Interviewer: How does an antibody grip a site that mixes exposed aromatic and aliphatic side chains with acidic ones? That is the problem on this excisionase from Bacillota, and our binder is an Fv.

Target: MGNNQTELNNSGNRSETVPVWVKPYLTIDEATAYTGIGRDKLYEMTSQEKCPFVLWVGNRRMIKRRVFDEYIEKMYSI

Starting design: VH: EVQLVESGGGLVQPGGSLRLSCAASGFTFRFKLMTWVRQAPGKGLEWVSVITGGGNTYYADSVKGRFTISRHNSKNTLFLQMNSLRAEDTAVYYCARFALYRLGGVWGQGTTVTVSS VL: DIQMTQSPSSLSASVGDRVTITCRASQSISNFLNWYQQKPGKAPKLLIFAGDDLYTGAPSRFSGSGSGTDFTLTISSLQPEDFATYYCQQYYSSSPFTFGQGTKLEIK

Co-folded model of the target and the binder:
């Protein structure tokens, strides 16, 4: 079964299945699913003082997806 | 420069299998959404499948359970394994980098799959 | 599934004309819509993404507008190389993504 089955098992309501690629802000777990960059690596990157794509909402970190897309396009290695 | 080159198309009997490949170059393949889109002769475009950088896969209902999208990031290659092929799967199959921002939206030239007795 | 209905299915126009093609979604897709151009025997090319953002490689005579359910592709001054079929595609829902049926543009 593909990942589509997991999305449909949530009572058939598609409001919780908004694709990660249309979201303006991602959690760390969503960004891992979107790009394949590991959770620990994303925590490391977002903890850097000058991280251009982190957004702090209280104590929670979020990833600004469009900035993140442009940032990873320029990356040589991770 | 960004390029996508499909291969693996051909003539196959109904019920047969075929594996398409797409070689990518000129961009950081491992992080991008990659997709397959097909076009039957004289018809419009039909989305087939998408795979995220993290390996999550999504399929059109018409191909679920028969087709499998996959990627080999170290070889910059996207695949489509097509099983239990039907006449209605006859099409040109395009590999594409999905367009999410101003620099996205690259398509290959396509590879032809013909399913016929 | 989200149905995408294009209008017109075909049209003929002269070089220099302003051409408008519409795409209607069966439900709101916000601005998650792409426009593509396809010439006979060739792969599609992206023109517009996110409803109204011009793709870097597309000519400036192309523009997109709309959000929600109603979207428009406009060619401000038709050129001979614009003879093609045009498709819209929604990417709001991955179950599944869907294309419009296409609009064939013929140059008189």
């Amino acid at each position: 079964m593909g990942n589509n089955q997991t999305e449909l098992n949530n009572s058939g309501n598609r409001s919780e299945t908004v694709p990660v690629w249309v979201k303006p802000y991602l959690t760390i777990d969503e960004a891992t699913a979107y790009t394949g960059i590991g959770r620990d690596k994303l925590y490391e990157m977002t903890s850097q003082e000058k991280c251009p794509f982190v957004l702090w909402v209280g104590n929670r970190r979020m990833i600004k997806r469009r900035v993140f897309d442009e940032y990873i396009e320029k990356m040589y290695s991770i | 420069e960004v390029q996508l080159v499909e291969s693996g198309g051909g003539l196959v009997q109904p019920g047969g299998s075929l594996r398409l490949s797409c070689a990518a170059s000129g961009f950081t393949f491992r992080f991008k959404l990659m997709t397959w889109v097909r076009q039957a002769p004289g018809k419009g475009l039909e989305w087939v499948s998408v795979i995220t950088g993290g390996g999550n896969t999504y399929y059109a209902d018409s191909v679920k359970g028969r087709f499998t999208i996959s990627r080999h990031n170290s070889k910059n290659t996207l695949f489509l394994q097509m099983n239990s092929l039907r006449a209605e799967d006859t099409a040109v199959y395009y590999c594409a980098r999905f367009a999410l921002y101003r620099l996205g939206g690259v398509w290959g030239q396509g590879t032809t799959v013909t399913v016929s007795s | 599934d989200i149905q995408m209905t294009q209008s017109p299915s075909s049209l003929s126009a002269s070089v220099g004309d302003r051409v408008t093609i519409t795409c209607r979604a069966s439900q709101s897709i916000s601005n998650f819509l792409n426009w593509y151009q396809q010439k006979p025997g060739k792969a599609p090319k992206l023109l517009i993404f996110a409803g109204d953002d011009l793709y870097t490689g597309a000519p400036s005579r192309f523009s997109g507008s709309g959000s929600g359910t109603d979207f428009t592709l406009t060619i401000s001054s038709l050129q001979p190389e614009d003879f093609a079929t045009y498709y819209c595609q929604q990417y709001y829902s991955s179950s599944p993504f869907t294309f419009g049926q296409g609009t064939k543009l013929e140059i008189k």

Designer: It has to cover the greasy surfaces without stranding the charges. All structures and binding changes here are computed, and none is confirmed by measurement. H: and L: mark the binder's heavy and light chains, each numbered sequentially; residues without a prefix belong to the target.

Interviewer: Is H:T28V with H:R102K bad news for binding?

Designer: Neither good nor bad, by prediction. H:Thr28 grazes Met75, whereas valine rests against Tyr76. H:Lys102 just reaches Glu70, where arginine had no lasting contact, and the binder shifts on the target. The starting design remains the running best.

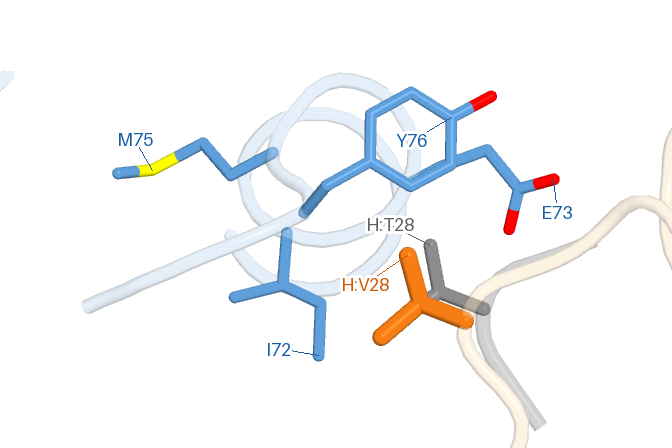
H:T28V near Ile72, Glu73, Met75 and Tyr76, with the old side chain gray, the new one orange and target residues blue. Only one of the repeated predictions is pictured each time, with dashes for its possible hydrogen bonds; the discussion ignores those that don't recur across predictions.

Interviewer: How should the variant with H:N56M, H:Y59T and L:Y92F rank against the running best?

Designer: Level in predicted binding, so it is dropped. H:Met56 lies more fully against Ala33 than asparagine did, H:59 stays out of contact, and L:Phe92 skims Val22 as well as Pro19. L:Ser94 gains Pro19 while H:Leu33 loses Tyr34, so gains and losses may cancel.

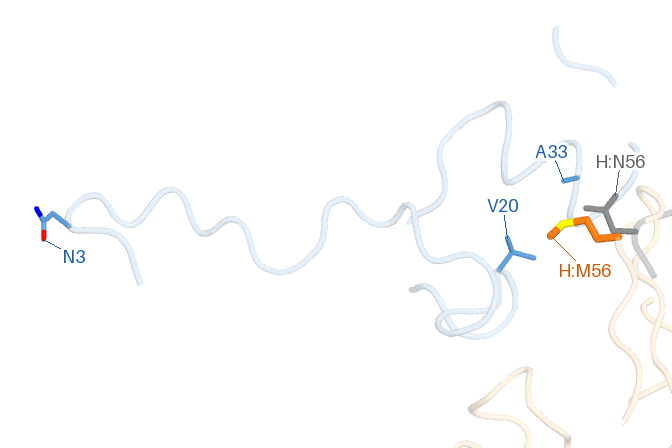
H:N56M beside Asn3, Val20 and Ala33.

Interviewer: Assume H:L103S and L:N31E are introduced. Is binding predicted to drop?

Designer: No, it is predicted to rise, and both are kept. H:Leu103 had no stable partner, while serine brings a hydroxyl to the edge of Glu73, plausibly a better neighbor for a carboxylate. L:31 makes no persistent contact either way, and H:Thr28 gains a hydrogen bond to the Met75 backbone. Neither substitution can claim the gain alone.

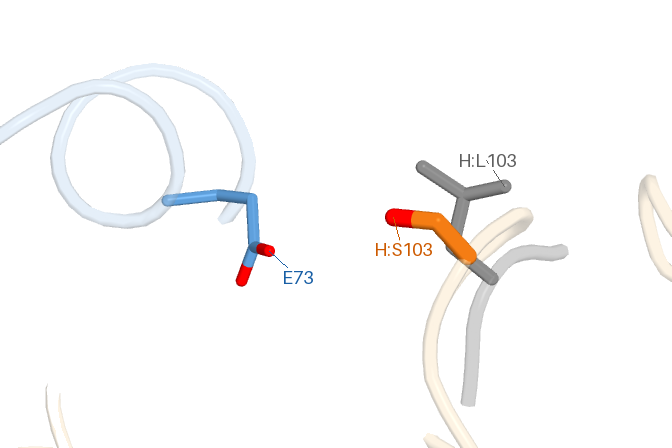
H:L103S next to Glu73.

Interviewer: What consequence do H:L33I and L:F32N have?

Designer: Modelled binding weakens, so we discard them. H:Ile33 still meets Trp21 and Tyr34, and L:Asn32 still meets Val22, but the binder repositions and H:Phe98 comes against Trp21. Isoleucine's earlier branching may fit the rings less well, or a polar amide may cover Val22 poorly.

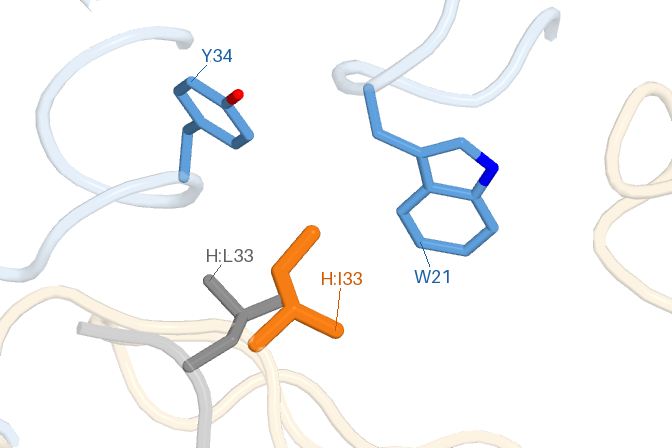
H:L33I against Trp21 and Tyr34.

Interviewer: True or false: H:L100P, L:E31Y and L:S93G together favor binding.

Designer: False; they are predicted to disfavor it and are not kept. H:Leu100 nestles against Trp21 and Tyr34, which proline only brushes. L:Gly93 lacks serine's hydrogen bond to Glu16, and L:Tyr31 finds no partner. Contacts from H:Phe31 to Thr35, H:Tyr101 to Glu73 and L:Ser94 to Trp21 also vanish, suggesting a general loosening.

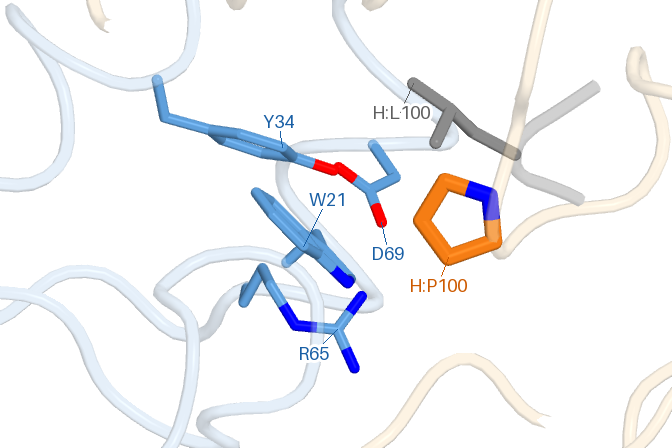
H:L100P among Trp21, Tyr34, Arg65 and Asp69.

Interviewer: Should I expect H:L100Q alone to boost binding?

Designer: No, expect about the same, so leucine stays. Glutamine gives up Trp21 but keeps Tyr34 and adds a hydrogen bond to it. That looks like an even trade of nonpolar contact for polar.

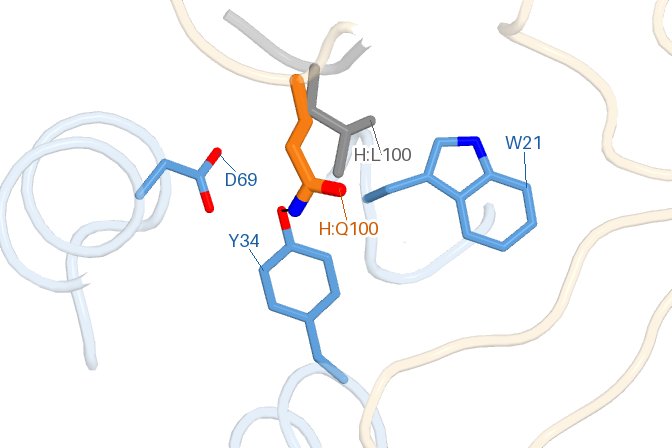
H:L100Q near Trp21, Tyr34 and Asp69.

Interviewer: Are H:F31V and H:K32R bad news?

Designer: No, the prediction is good news, and both join the running best. H:Val31 keeps phenylalanine's contacts with Thr35, Ile37 and Ile72, giving up Ile78. H:Lys32, salt-bridged to Glu73 at the start, by now only grazes it, and arginine restores the bridge. The charge pair, the smaller side chain or both may be responsible.

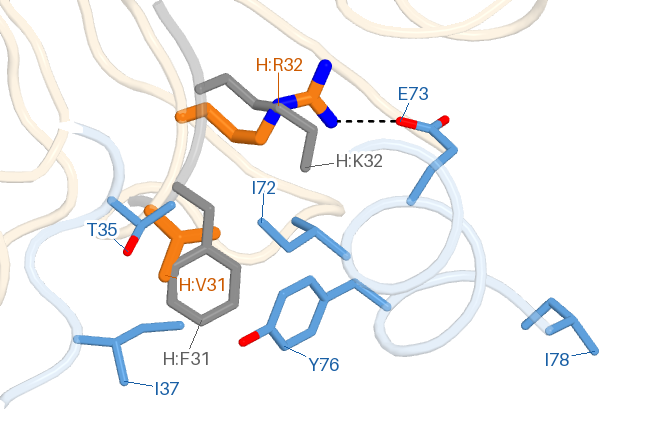
H:F31V and H:K32R with Thr35, Ile37, Ile72, Glu73, Tyr76 and Ile78.

Interviewer: Where does the variant with H:V31A, L:Y91K and L:F97Y rank?

Designer: Far below the running best in predicted binding, and it is rejected. No reliable bound arrangement emerges, so the new contacts are unknown. The old residues all cover hydrophobic surface: H:Val31 at Ile37 and Ile72, L:Tyr91 at Val22, and L:Phe97 at Trp21. Shrinking one and adding charge or polarity to the others may remove too much at once.

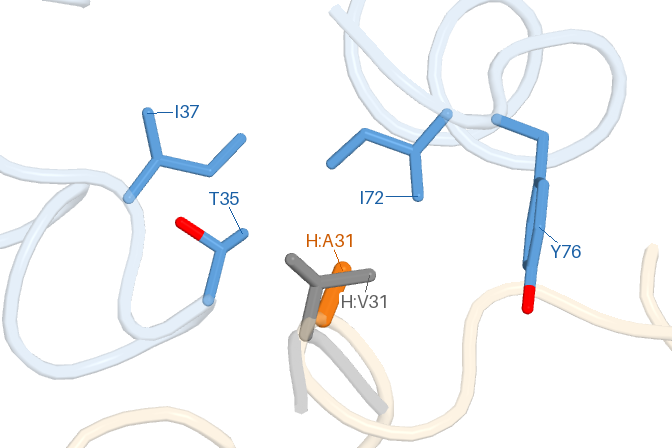
H:V31A with Thr35, Ile37, Ile72 and Tyr76.

Interviewer: Suppose we introduce H:R30K and H:G54L. Does binding drop?

Designer: Yes, it is predicted to, so neither stays. H:30 touches the target only lightly with either side chain. H:Leu54 preserves glycine's backbone hydrogen bond to Ala33 and adds contact with Thr32, Ala33 and Gly36. However, H:Thr52 loses Trp21 and H:Tyr101 loses its packing against Glu73. A side chain in this close approach may displace other contacts.

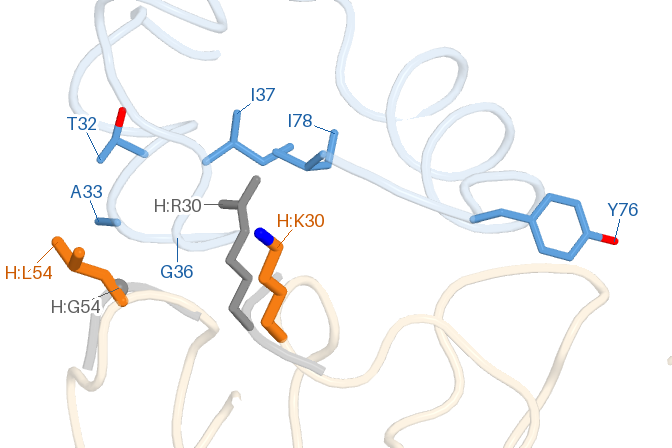
H:G54L and H:R30K around Thr32, Ala33, Gly36, Ile37, Tyr76 and Ile78.

Interviewer: What does H:T28V do on its own?

Designer: Computed binding becomes stronger, and valine is carried forward. Threonine here lies against Tyr76 only; valine spans Met75, Tyr76 and Ser77, and H:Arg97 gains a salt bridge to Glu73. A methyl in place of the hydroxyl seems to suit this largely nonpolar tail. The level result in the first step came with H:R102K and a different background, either of which could account for the difference.

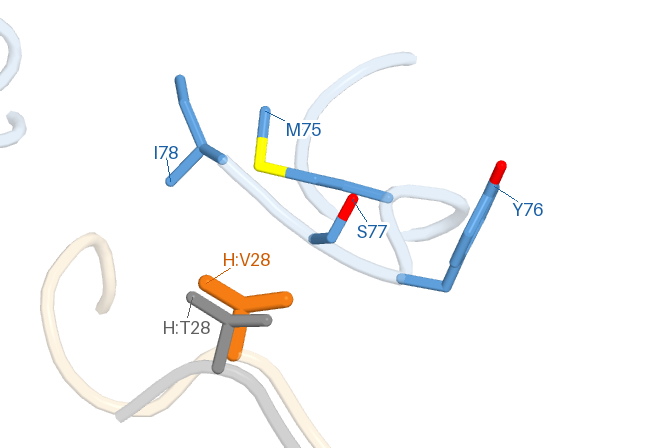
H:T28V along Met75, Tyr76, Ser77 and Ile78.

Interviewer: True or false: H:L33I with L:S95T favors binding.

Designer: False; the model has them disfavoring it, and the running best stands. L:Thr95 loses serine's faint contact with Asn4. H:Ile33 retains both aromatic partners, but H:Phe98 again moves against Trp21, while H:Val31 loses Met75 and the H:Arg97 salt bridge breaks. The recurrence hints that isoleucine alters how the loops sit.

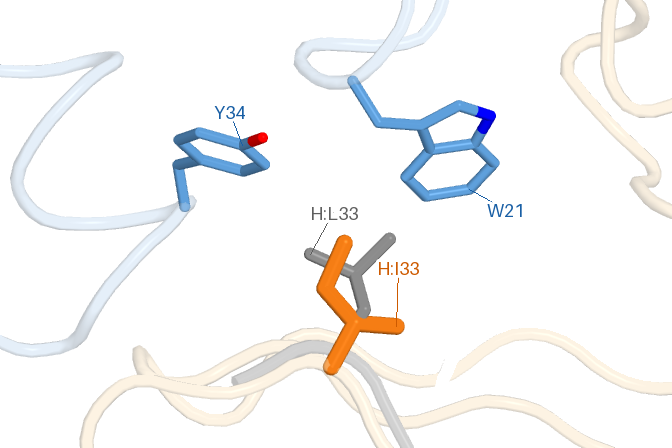
H:L33I beside Trp21 and Tyr34.

Interviewer: Should I expect a boost from H:V31L and L:F32V?

Designer: No, expect a large decline; both are left out. H:Val31 now sits against Ile37 and Met75, whereas leucine reaches Thr35, Ile37, Ile72 and Ile78. L:Val32 still contacts Val22, with a smaller side chain. H:Leu100 gains Trp21 and H:Tyr101 swaps Glu70 for Asp69, but H:Val28 loses Met75 and H:Arg97 loses Glu73. Extra bulk at H:31 may disturb its neighbors, though the missing light-chain ring could matter as much.

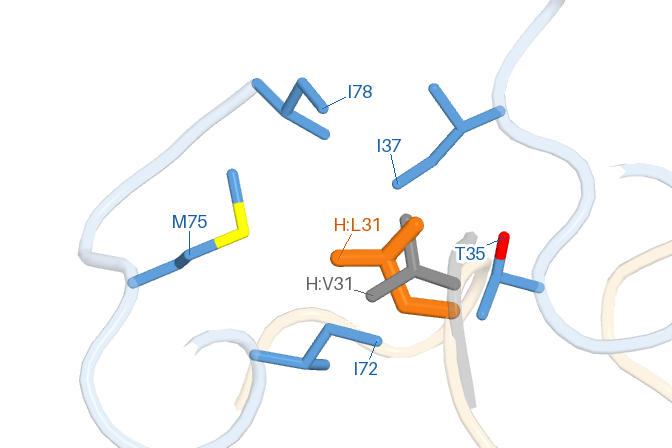
H:V31L among Thr35, Ile37, Ile72, Met75 and Ile78.

Interviewer: Is the combination of H:V31F, H:L33I and L:E31N bad news?

Designer: Yes, very bad in the prediction, and it is set aside. H:Phe31 reaches Thr35, Ile37, Ile72 and Tyr76, yet the H:Val28 contact with Met75 and the H:Arg97 bridge disappear, as with leucine. H:Ile33 keeps its two rings. L:Glu31 by this stage forms a salt bridge with Arg66, which neutral asparagine loses. Any of the three could contribute.

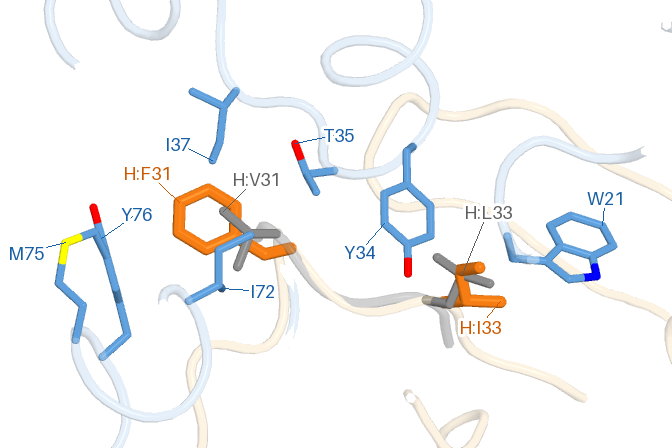
H:V31F and H:L33I with Trp21, Tyr34, Thr35, Ile37, Ile72, Met75 and Tyr76.

Interviewer: How does H:G54N with H:S103G rank?

Designer: Far below the running best in modelled binding, so neither is adopted. H:Asn54 keeps the backbone bond and adds the same contacts leucine did, but H:Thr52 loses Tyr34 and H:Val31 loses Met75. H:Ser103 now donates a hydrogen bond to Glu73, which glycine's missing side chain cannot supply. Crowding and the lost hydroxyl are both plausible causes.

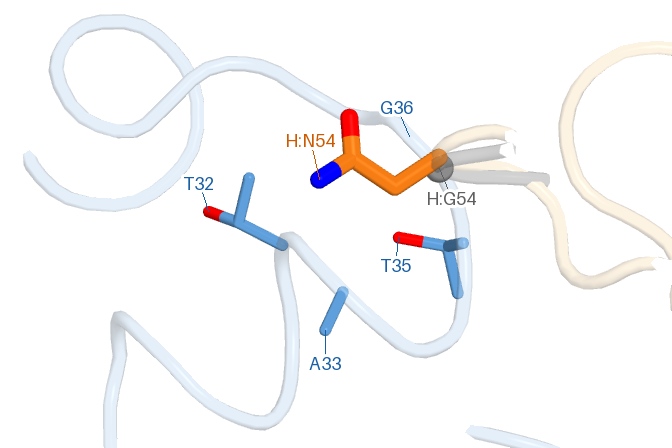
H:G54N near Thr32, Ala33, Thr35 and Gly36.

Interviewer: Assume H:F98M, H:L100Q and L:F97M go in. Is binding predicted to drop?

Designer: No, it is predicted to rise, and all three are kept. H:Met98 settles against Trp21, which H:Phe98 did not consistently reach, and L:Met97 preserves the contact L:Phe97 made there. H:Gln100 gives up leucine's Asp69 contact and hydrogen-bonds to Tyr34, while H:Val31 loses Met75. Flexible methionines may mold around the indole. Glutamine alone was neutral earlier, which points toward them or the combination without settling it.

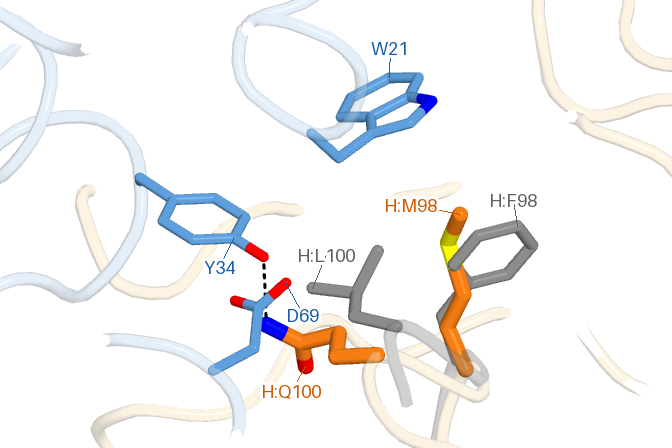
H:L100Q and H:F98M with Trp21, Tyr34 and Asp69.

Interviewer: Which design is best overall?

Designer: That last one, with a confidently modelled interface and predicted binding far better than the start. It carries H:T28V, H:F31V, H:K32R, H:F98M, H:L100Q, H:L103S, L:N31E and L:F97M.

Final design: VH: EVQLVESGGGLVQPGGSLRLSCAASGFVFRVRLMTWVRQAPGKGLEWVSVITGGGNTYYADSVKGRFTISRHNSKNTLFLQMNSLRAEDTAVYYCARMAQYRSGGVWGQGTTVTVSS VL: DIQMTQSPSSLSASVGDRVTITCRASQSISEFLNWYQQKPGKAPKLLIFAGDDLYTGAPSRFSGSGSGTDFTLTISSLQPEDFATYYCQQYYSSSPMTFGQGTKLEIK

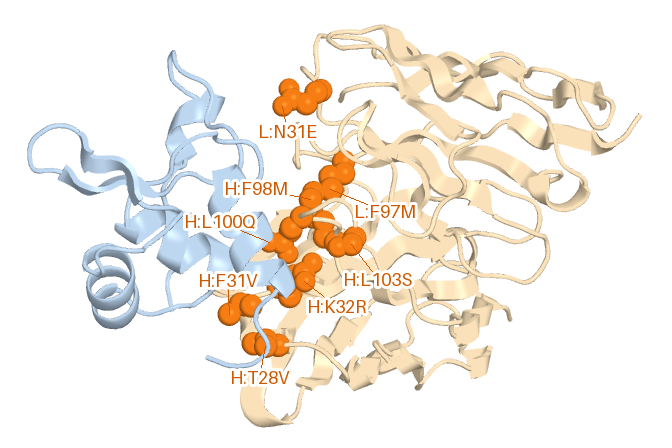
The whole final complex, with the target pale blue, the binder pale orange and side chains that differ from the start as orange spheres.

Interviewer: So what does this target want from a binder?

Designer: The predictions favor mostly nonpolar cover for Trp21 and Tyr34, from H:Leu33, H:Thr52, H:Tyr58, H:Met98 and L:Met97, with glutamine or leucine at H:100. Val22 is covered by the aromatics L:Phe32 and L:Tyr91. Compact valines suit H:28, against Met75 to Ser77, and H:31, against Ile37. Glu73 takes positive charges and hydrogen-bond donors from H:Arg32, H:Arg97 and H:Ser103, with H:Tyr101 bonding to nearby Glu70. H:Gly53 and H:Gly54 pair backbone to backbone with Tyr34 and Ala33.

They disfavor designs with a side chain at H:54, isoleucine at H:33, proline at H:100, alanine or larger residues replacing H:Val31, or no ring at L:32. Each of those came with other substitutions, so treat them as cautions. Be wary above all of added bulk that gains local contacts while its neighbors lose theirs.